The chemical problem at this site is how to cover a greasy surface that has polar and charged groups scattered through it. The target is a transposase from Lactobacillales, or possibly one domain of it, and its mostly helical site mixes leucines, isoleucines and aromatic rings with arginines, serines and glutamines. A partner must shield the nonpolar groups from water without leaving the polar ones stranded.

Target sequence: MSERIRTILKKFYVTELQNEVLNQLVNDTGLQTFSNYARRMLFKETSLFMRFDESQFDELIYSLRRIQNNLRQLSKIAEQSQDSQAYRAMDYSRRLVSHYEKQLTRYHKKKKRKLLSKGA

Starting binder, a helical miniprotein of 92 residues: MSEKLLKALGNIMLQLAAFHIFFVIEENPESLEEGVELIDYLLEAIKKDPTKKEYIEAFKKAKKFLEENGKSESAKLGIKGIDIMLEIFENS

A model of the two together, with the target as the first chain:
């Protein structure tokens, strides 16, 4: 089954003229949906990481840790079958996962610090 | 390398490619439209049990995006990881 990554609905009202202009703008961009267009325009000048809340951020970290565990298990299989090419690829992959977990954690700290400095 | 192991590694590396694209969009917001569409393509491809040719195509698309839109160390690491996978899939 496919899992949706976008689960939160935001709504706003537009006038009939605004709706016509929006439809023209979306059509001018070709095969895009309104949702794709709206996200691109609303987040054009902000960090993509501003889309993540705490629970979504925890979910991303959890998924990277699951990938890390899977890679460790696959590395054992590759080592047991003496497939050094597979082992090296998996070792590099584990380093990449660790890199991204660190980057996600760093961005989450920035977001949390910014909120605390403004809302305290 | 067994077909089961190859596909498991391919799926993991396509998921990591999606994370690479995610960080490139952060660095280069004008790539948002292309990047989001590519992330959706990669994650959907994993669900459809791709053939070897389809894995190669997906990795090439991800590499092209990173080369055209990424300049950071993150993008360079992602390209290297994809090249490792392309070598493995093309020689399997």

Nothing here is measured in a lab: the structures and the effect of every edit are computed predictions. Each trial edits the baseline, meaning the best binder so far, and is compared with it.

## Trial 1: position 23

The edit is F to Y at position 23, adding a hydroxyl to a ring in the binder's helix 1. The starting design cannot be placed reliably on the target, so what its residues touch is unknown. The modelled interaction gets weaker, and the edit is dropped. The placement stays uncertain, leaving no contacts to explain the loss.

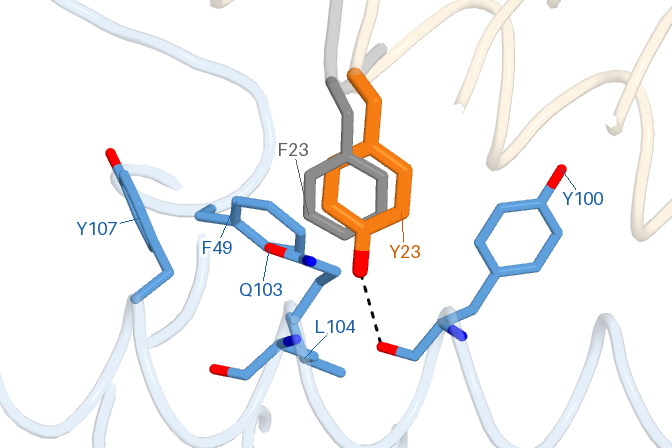
F to Y at position 23, with the old side chain in gray, the new one in orange, and target F49, Y100, Q103, L104 and Y107 in blue. Here and below, any dashes link polar atoms that lie close in one sampled model; the text follows the consensus of the predictions, so the two can differ.

## Trial 2: position 87

In helix 4, E to D at position 87 shortens an acidic side chain whose partners are unknown. The prediction hardly moves, so E87 stays. D87 hydrogen-bonds to target Q85, but such a bond competes with water and may be worth little.

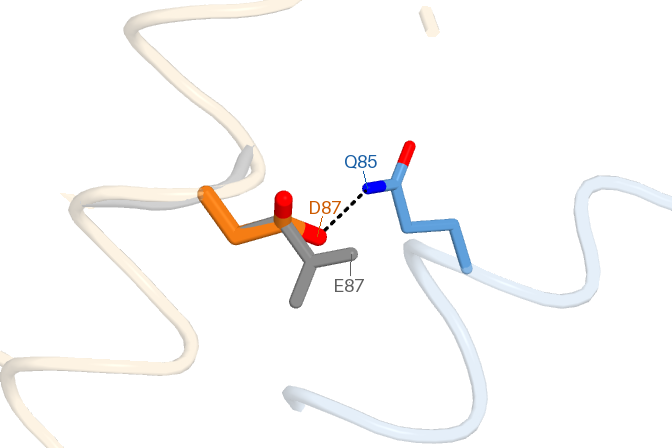
E to D at position 87 near target Q85, with the old binder laid onto the new pose.

## Trial 3: position 47

K to I at position 47 trades a flexible, positive side chain in helix 2 for a branched hydrocarbon. There is no clear predicted gain or loss, and the baseline stands. The binder still has no dependable position on the target.

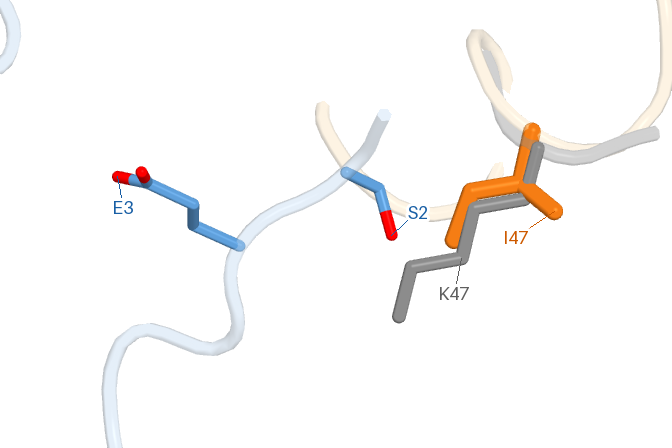
K to I at position 47, shown with target S2 and E3.

## Trial 4: position 80

K to A at position 80 removes a charge and most of a side chain from helix 4. The modelled interaction stays about level, and the edit is set aside. Docking remains unresolved, though the result suggests that this lysine contributes little to the starting design.

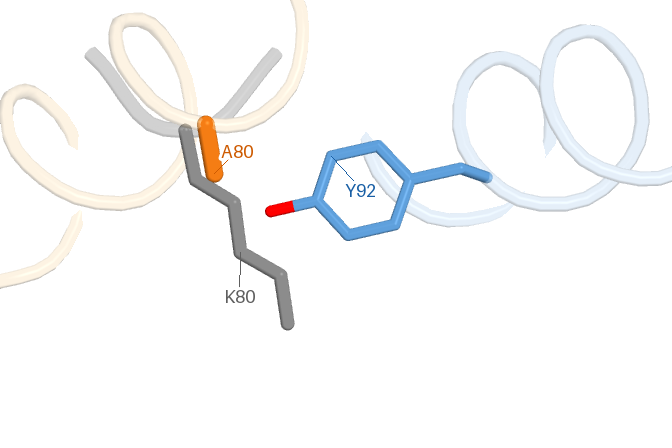
K to A at position 80, shown with target Y92.

## Trial 5: position 15

Q to R at position 15 puts a positive charge in helix 1, replacing a neutral amide with no established contacts. The modelled interface is essentially no better or worse, so Q15 remains. R15 hydrogen-bonds to target S63 and rests against S63 and I67. New contacts alone evidently do not guarantee a gain.

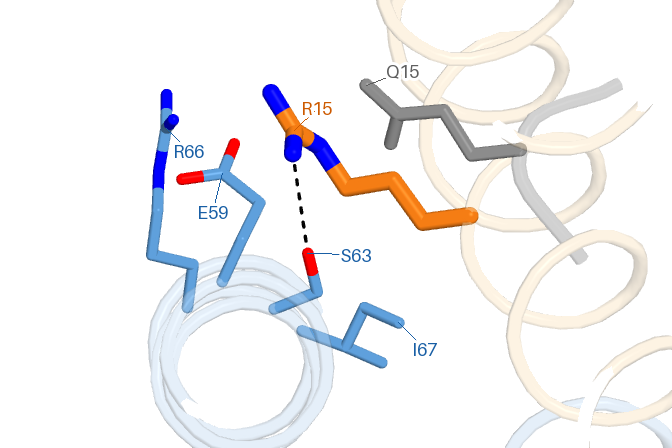
Q to R at position 15, with target E59, S63, R66 and I67.

## Trial 6: position 5

Near the start of helix 1, L to D at position 5 swaps a hydrophobic side chain for a short acid. The result is a predicted loss, and leucine is retained. No trustworthy arrangement emerges to show why, although aspartate is generally costly to bury and favors helices less than leucine does.

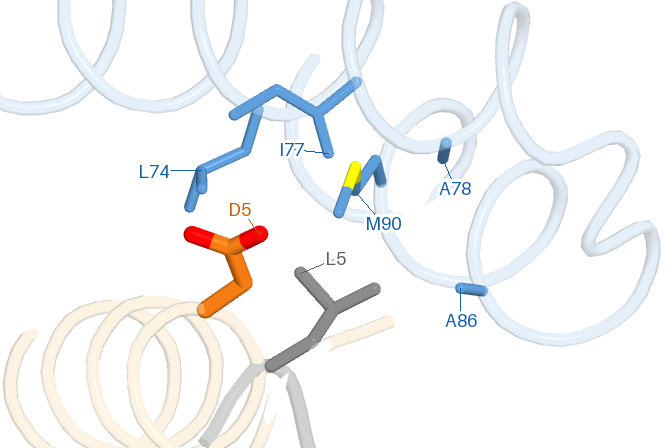
L to D at position 5, with target L74, I77, A78, A86 and M90.

## Trial 7: position 16

L to W at position 16 places a large double ring midway along helix 1, where the leucine's partners are undefined. The modelled interface deteriorates, and the edit is discarded. Tryptophan may be too bulky here, but the complex is too uncertain to confirm that.

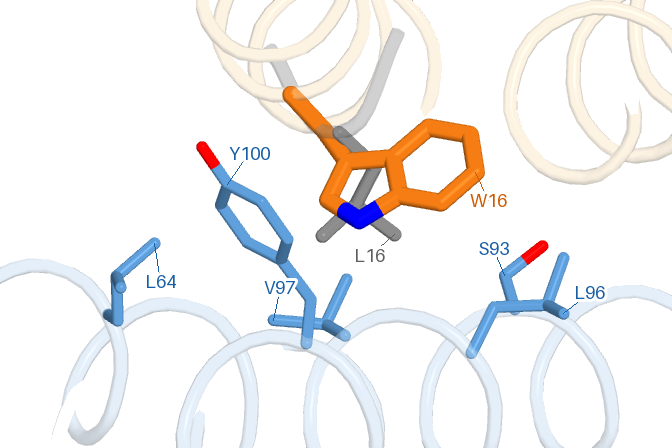
L to W at position 16, with target L64, S93, L96, V97 and Y100.

## Trial 8: position 25

I to V at position 25 trims a carbon from a branched side chain late in helix 1. Predicted binding is much the same, and the baseline is unchanged. The binder's placement is still in doubt, and so mild a substitution may simply alter little.

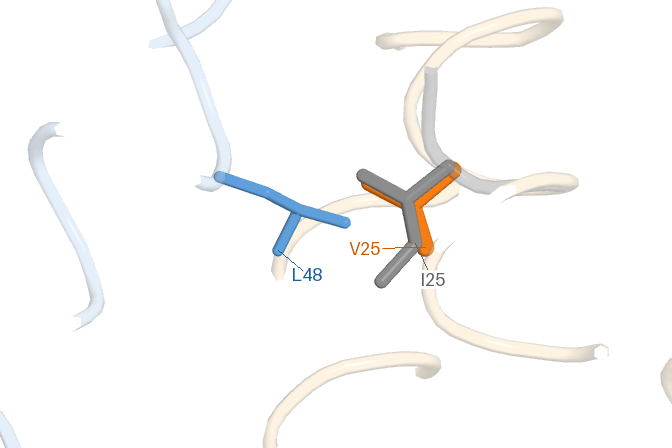
I to V at position 25 near target L48, with the old binder superimposed on the new pose.

## Trial 9: position 80

K to Y at position 80 replaces the helix 4 lysine with an aromatic ring. The modelled interaction weakens, so K80 stays. There are no reliable contacts to interpret. Since alanine is tolerated here, the trouble probably comes from adding the ring rather than removing the charge.

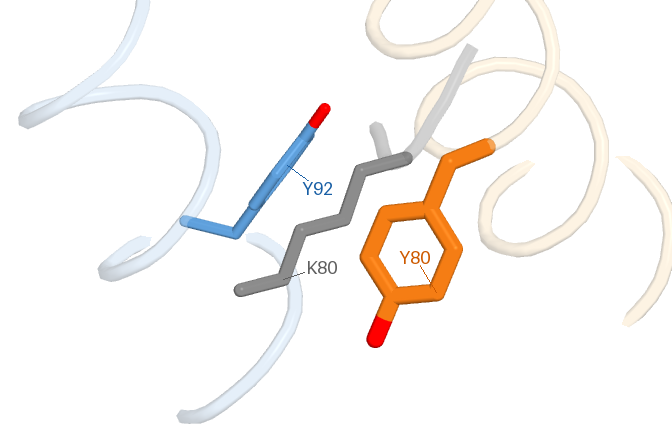
K to Y at position 80, shown with target Y92.

## Trial 10: position 15

Q to E at position 15 turns the helix 1 amide, its partners still unknown, into an acid of similar size. The modelled interface improves, and this design becomes the baseline.

E15 forms a salt bridge, a close pairing of opposite charges, with target R66 and lies against target I67. Arginine at this position also reaches I67 but brings no gain, and glutamine has nearly the shape of glutamate. The negative charge is therefore the likely source of the benefit.

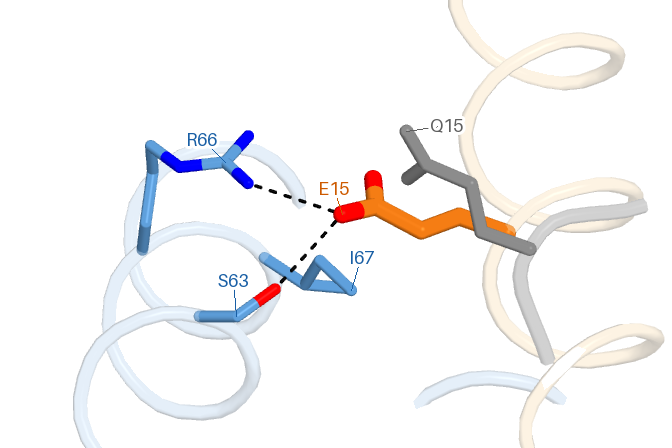
Q to E at position 15, with target S63, R66 and I67.

## Trial 11: position 22

F to L at position 22 replaces a helix 1 ring that sits against target L48, F49, F52 and L60. The predicted gain is large, and L22 joins E15 in the baseline.

Leucine touches only target F49 and L60. Elsewhere, binder E87 gains a hydrogen bond to target Q85, while binder L9, F23 and L77 lose contact with target A89, Y107 and H99, respectively. These changes do not readily explain the gain. Perhaps the smaller side chain, still hydrophobic, lets the helix settle more comfortably than a rigid ring allows.

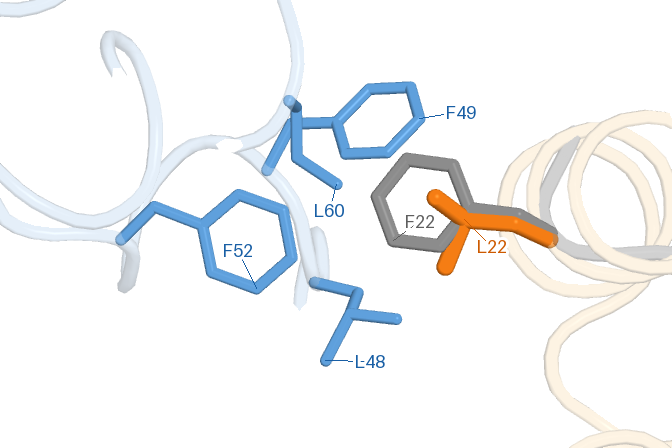
F to L at position 22 with target L48, F49, F52 and L60, the old binder overlaid on the new pose.

## Trial 12: position 44

E to D at position 44 shortens a helix 2 acid that has no consistent partner on the target. The modelled interaction holds steady, and the edit is not kept. D44 finds no lasting partner either, and a new contact between binder E37 and target I5 brings no evident benefit.

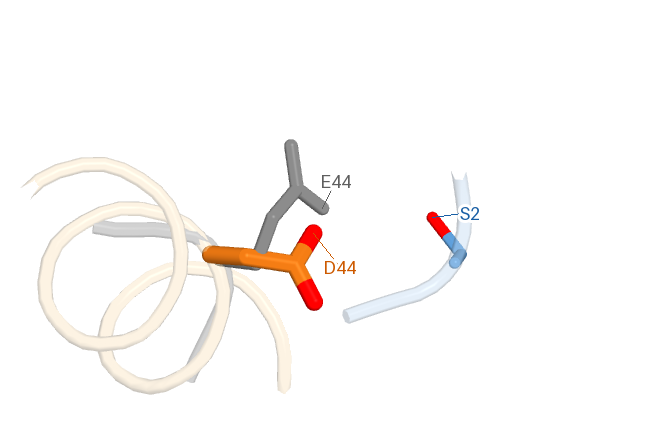
E to D at position 44, shown with target S2.

## Trial 13: position 33

Also in helix 2, E to D at position 33 shortens an acid that forms a salt bridge with target R6. The modelled interaction gets weaker, so E33 is retained. D33 loses the bridge and only grazes target N36 and R39. Its charge is the same, which suggests that glutamate's extra carbon supplies the reach this pairing needs.

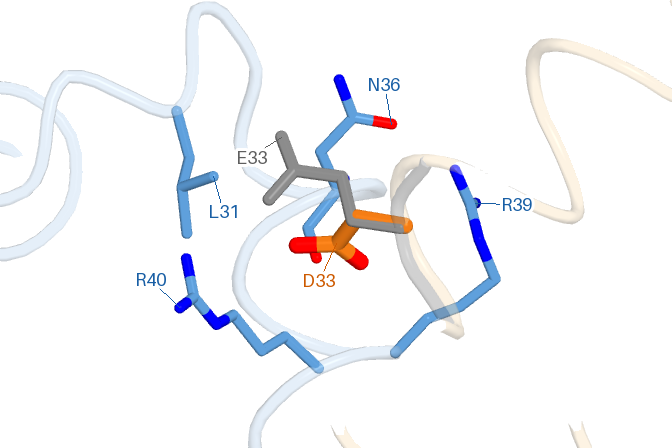
E to D at position 33 with target L31, N36, R39 and R40, the old binder laid onto the new pose.

## Trial 14: position 20

H to A at position 20 cuts a helix 1 side chain down to a methyl group. The histidine lies against target L96 and Y100 and hydrogen-bonds to Y100. The modelled interaction gets much stronger, and A20 is carried forward with E15 and L22.

Alanine keeps only the packing against Y100. Farther away, binder M1 gains a backbone hydrogen bond to target D83 and contact with Q85, and binder L9 meets target A86. Binder L5 leaves target I77, and binder I12 leaves target N70 and L74. Such distant changes suggest that the helix reseats once the bulky, polar ring is gone. Alanine's strong preference for helices may also help.

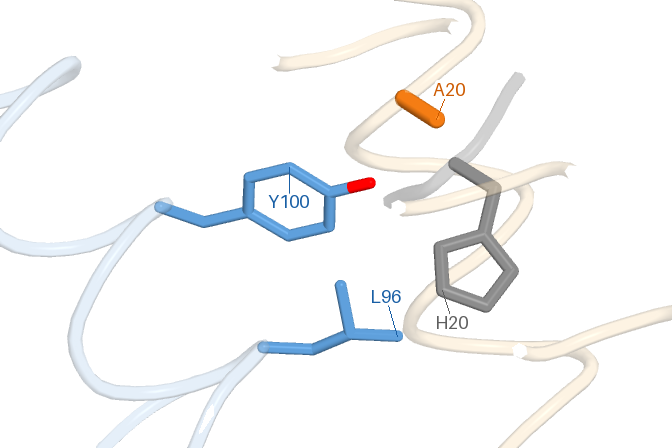
H to A at position 20, with target L96 and Y100.

## Trial 15: position 30

E to S at position 30 puts a small, neutral side chain in place of a helix 2 acid that just brushes target R40. No appreciable predicted change follows, and E30 stays. Serine rests against R40. The glutamate has no salt bridge to lose, which may be why its charge is dispensable.

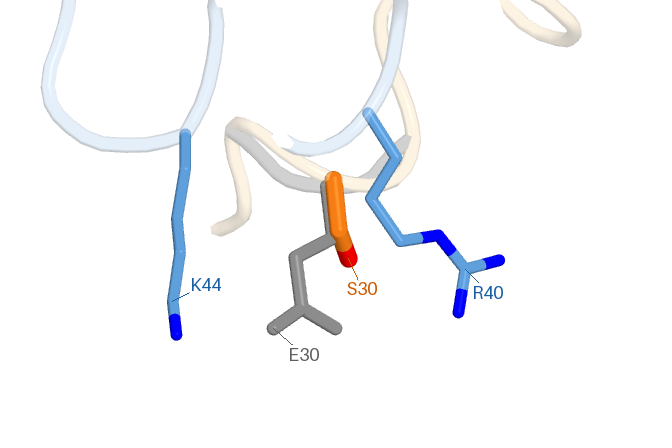
E to S at position 30, with target R40 and K44.

## Trial 16: position 77

L to R at position 77 alters a helix 4 residue that touches target H99 and makes a backbone hydrogen bond to target Y92. The modelled interface fares about the same, so the baseline stands. R77 keeps those contacts and adds a hydrogen bond to H99, while binder F19 reaches target L104. Arginine's long stem probably stands in for leucine, with the added bond gaining little over water.

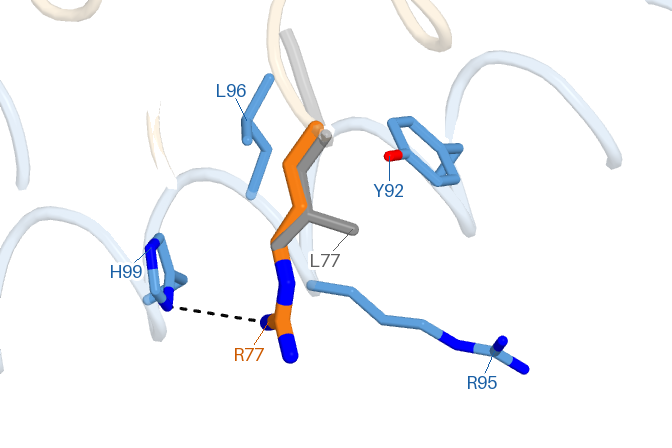
L to R at position 77, with target Y92, R95, L96 and H99.

## Trial 17: position 23

F to Y at position 23 returns on the current baseline, where the ring nestles among target F49, Y100, Q103, L104 and Y107. Predicted binding is about unchanged, and F23 is kept.

Y23 hydrogen-bonds to the backbone of target Y100 but loses L104, and binder M13 loses target S93. These effects may cancel. The same edit gives a predicted loss in the starting design, so its effect appears to depend on the surrounding sequence.

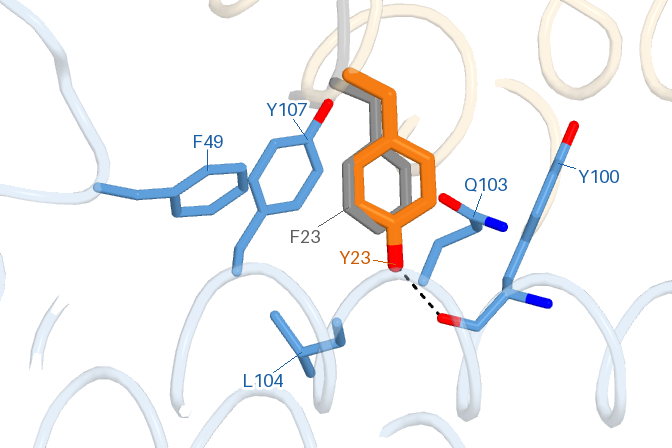
F to Y at position 23, with target F49, Y100, Q103, L104 and Y107.

## Trial 18: position 37

E to N at position 37 substitutes a shorter, neutral amide for a helix 2 acid that skims target I5. The modelled interaction is neither clearly stronger nor weaker, and the edit is left out. N37 has no persistent target contact, suggesting a peripheral position. Binder L16 and F19 pick up target I67 and L104, respectively, while binder M13 loses target S93.

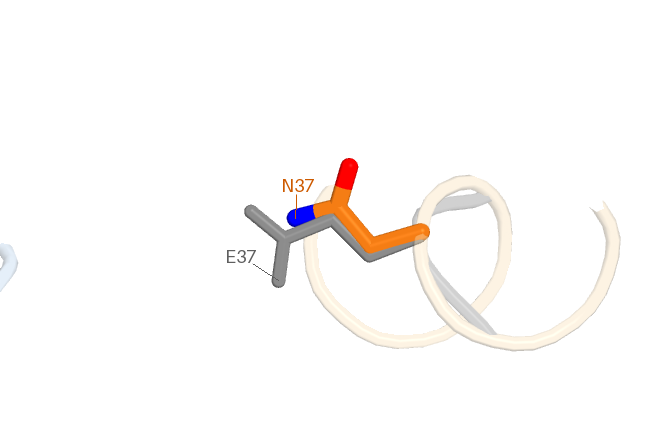
E to N at position 37, with the old binder overlaid on the new pose and no target residue near enough to draw.

## The resulting design

The best design carries Q to E at position 15, H to A at position 20 and F to L at position 22, all in helix 1. It shows a large predicted gain over the start, and its interface is modelled with confidence.

Final sequence: MSEKLLKALGNIMLELAAFAILFVIEENPESLEEGVELIDYLLEAIKKDPTKKEYIEAFKKAKKFLEENGKSESAKLGIKGIDIMLEIFENS

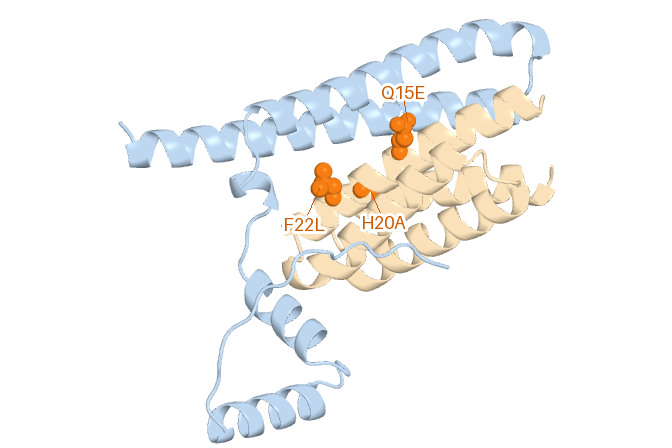
The whole final complex, with the target in pale blue, the binder in pale orange and the side chains that differ from the start as orange spheres.

The predictions favor a long hydrophobic face on binder helix 1. Its L5, A8, L9 and I12 cover target I67, L71, L74, A86 and M90, while its L16, F19, A20 and F23 gather around target Y100. Size matters along this face: alanine is favored over histidine at 20, and leucine over phenylalanine at 22, beside target F49 and L60. Helix 4 adds support, with its S74, L77, K80 and I84 along a target stretch that includes Y92 and H99.

Around this core, binder E15, E33 and E87 pair with target R66, R6 and R88, respectively, and binder E26, which is untested, hydrogen-bonds to target S47 and the neighboring backbone. The predictions favor a negative charge at 15 and glutamate's full length at 33, whereas shortening the acid at 87 makes little difference in the starting design.

The substitutions to avoid, by these predictions, are aspartate at 33 and, on evidence from the uncertainly placed starting design, aspartate at 5, tryptophan at 16 and tyrosine at 80. Tyrosine at 23 offers no advantage in either setting. Overall, the predictions favor nonpolar side chains sized to fit the core, flanked by acids long enough to reach the target's arginines.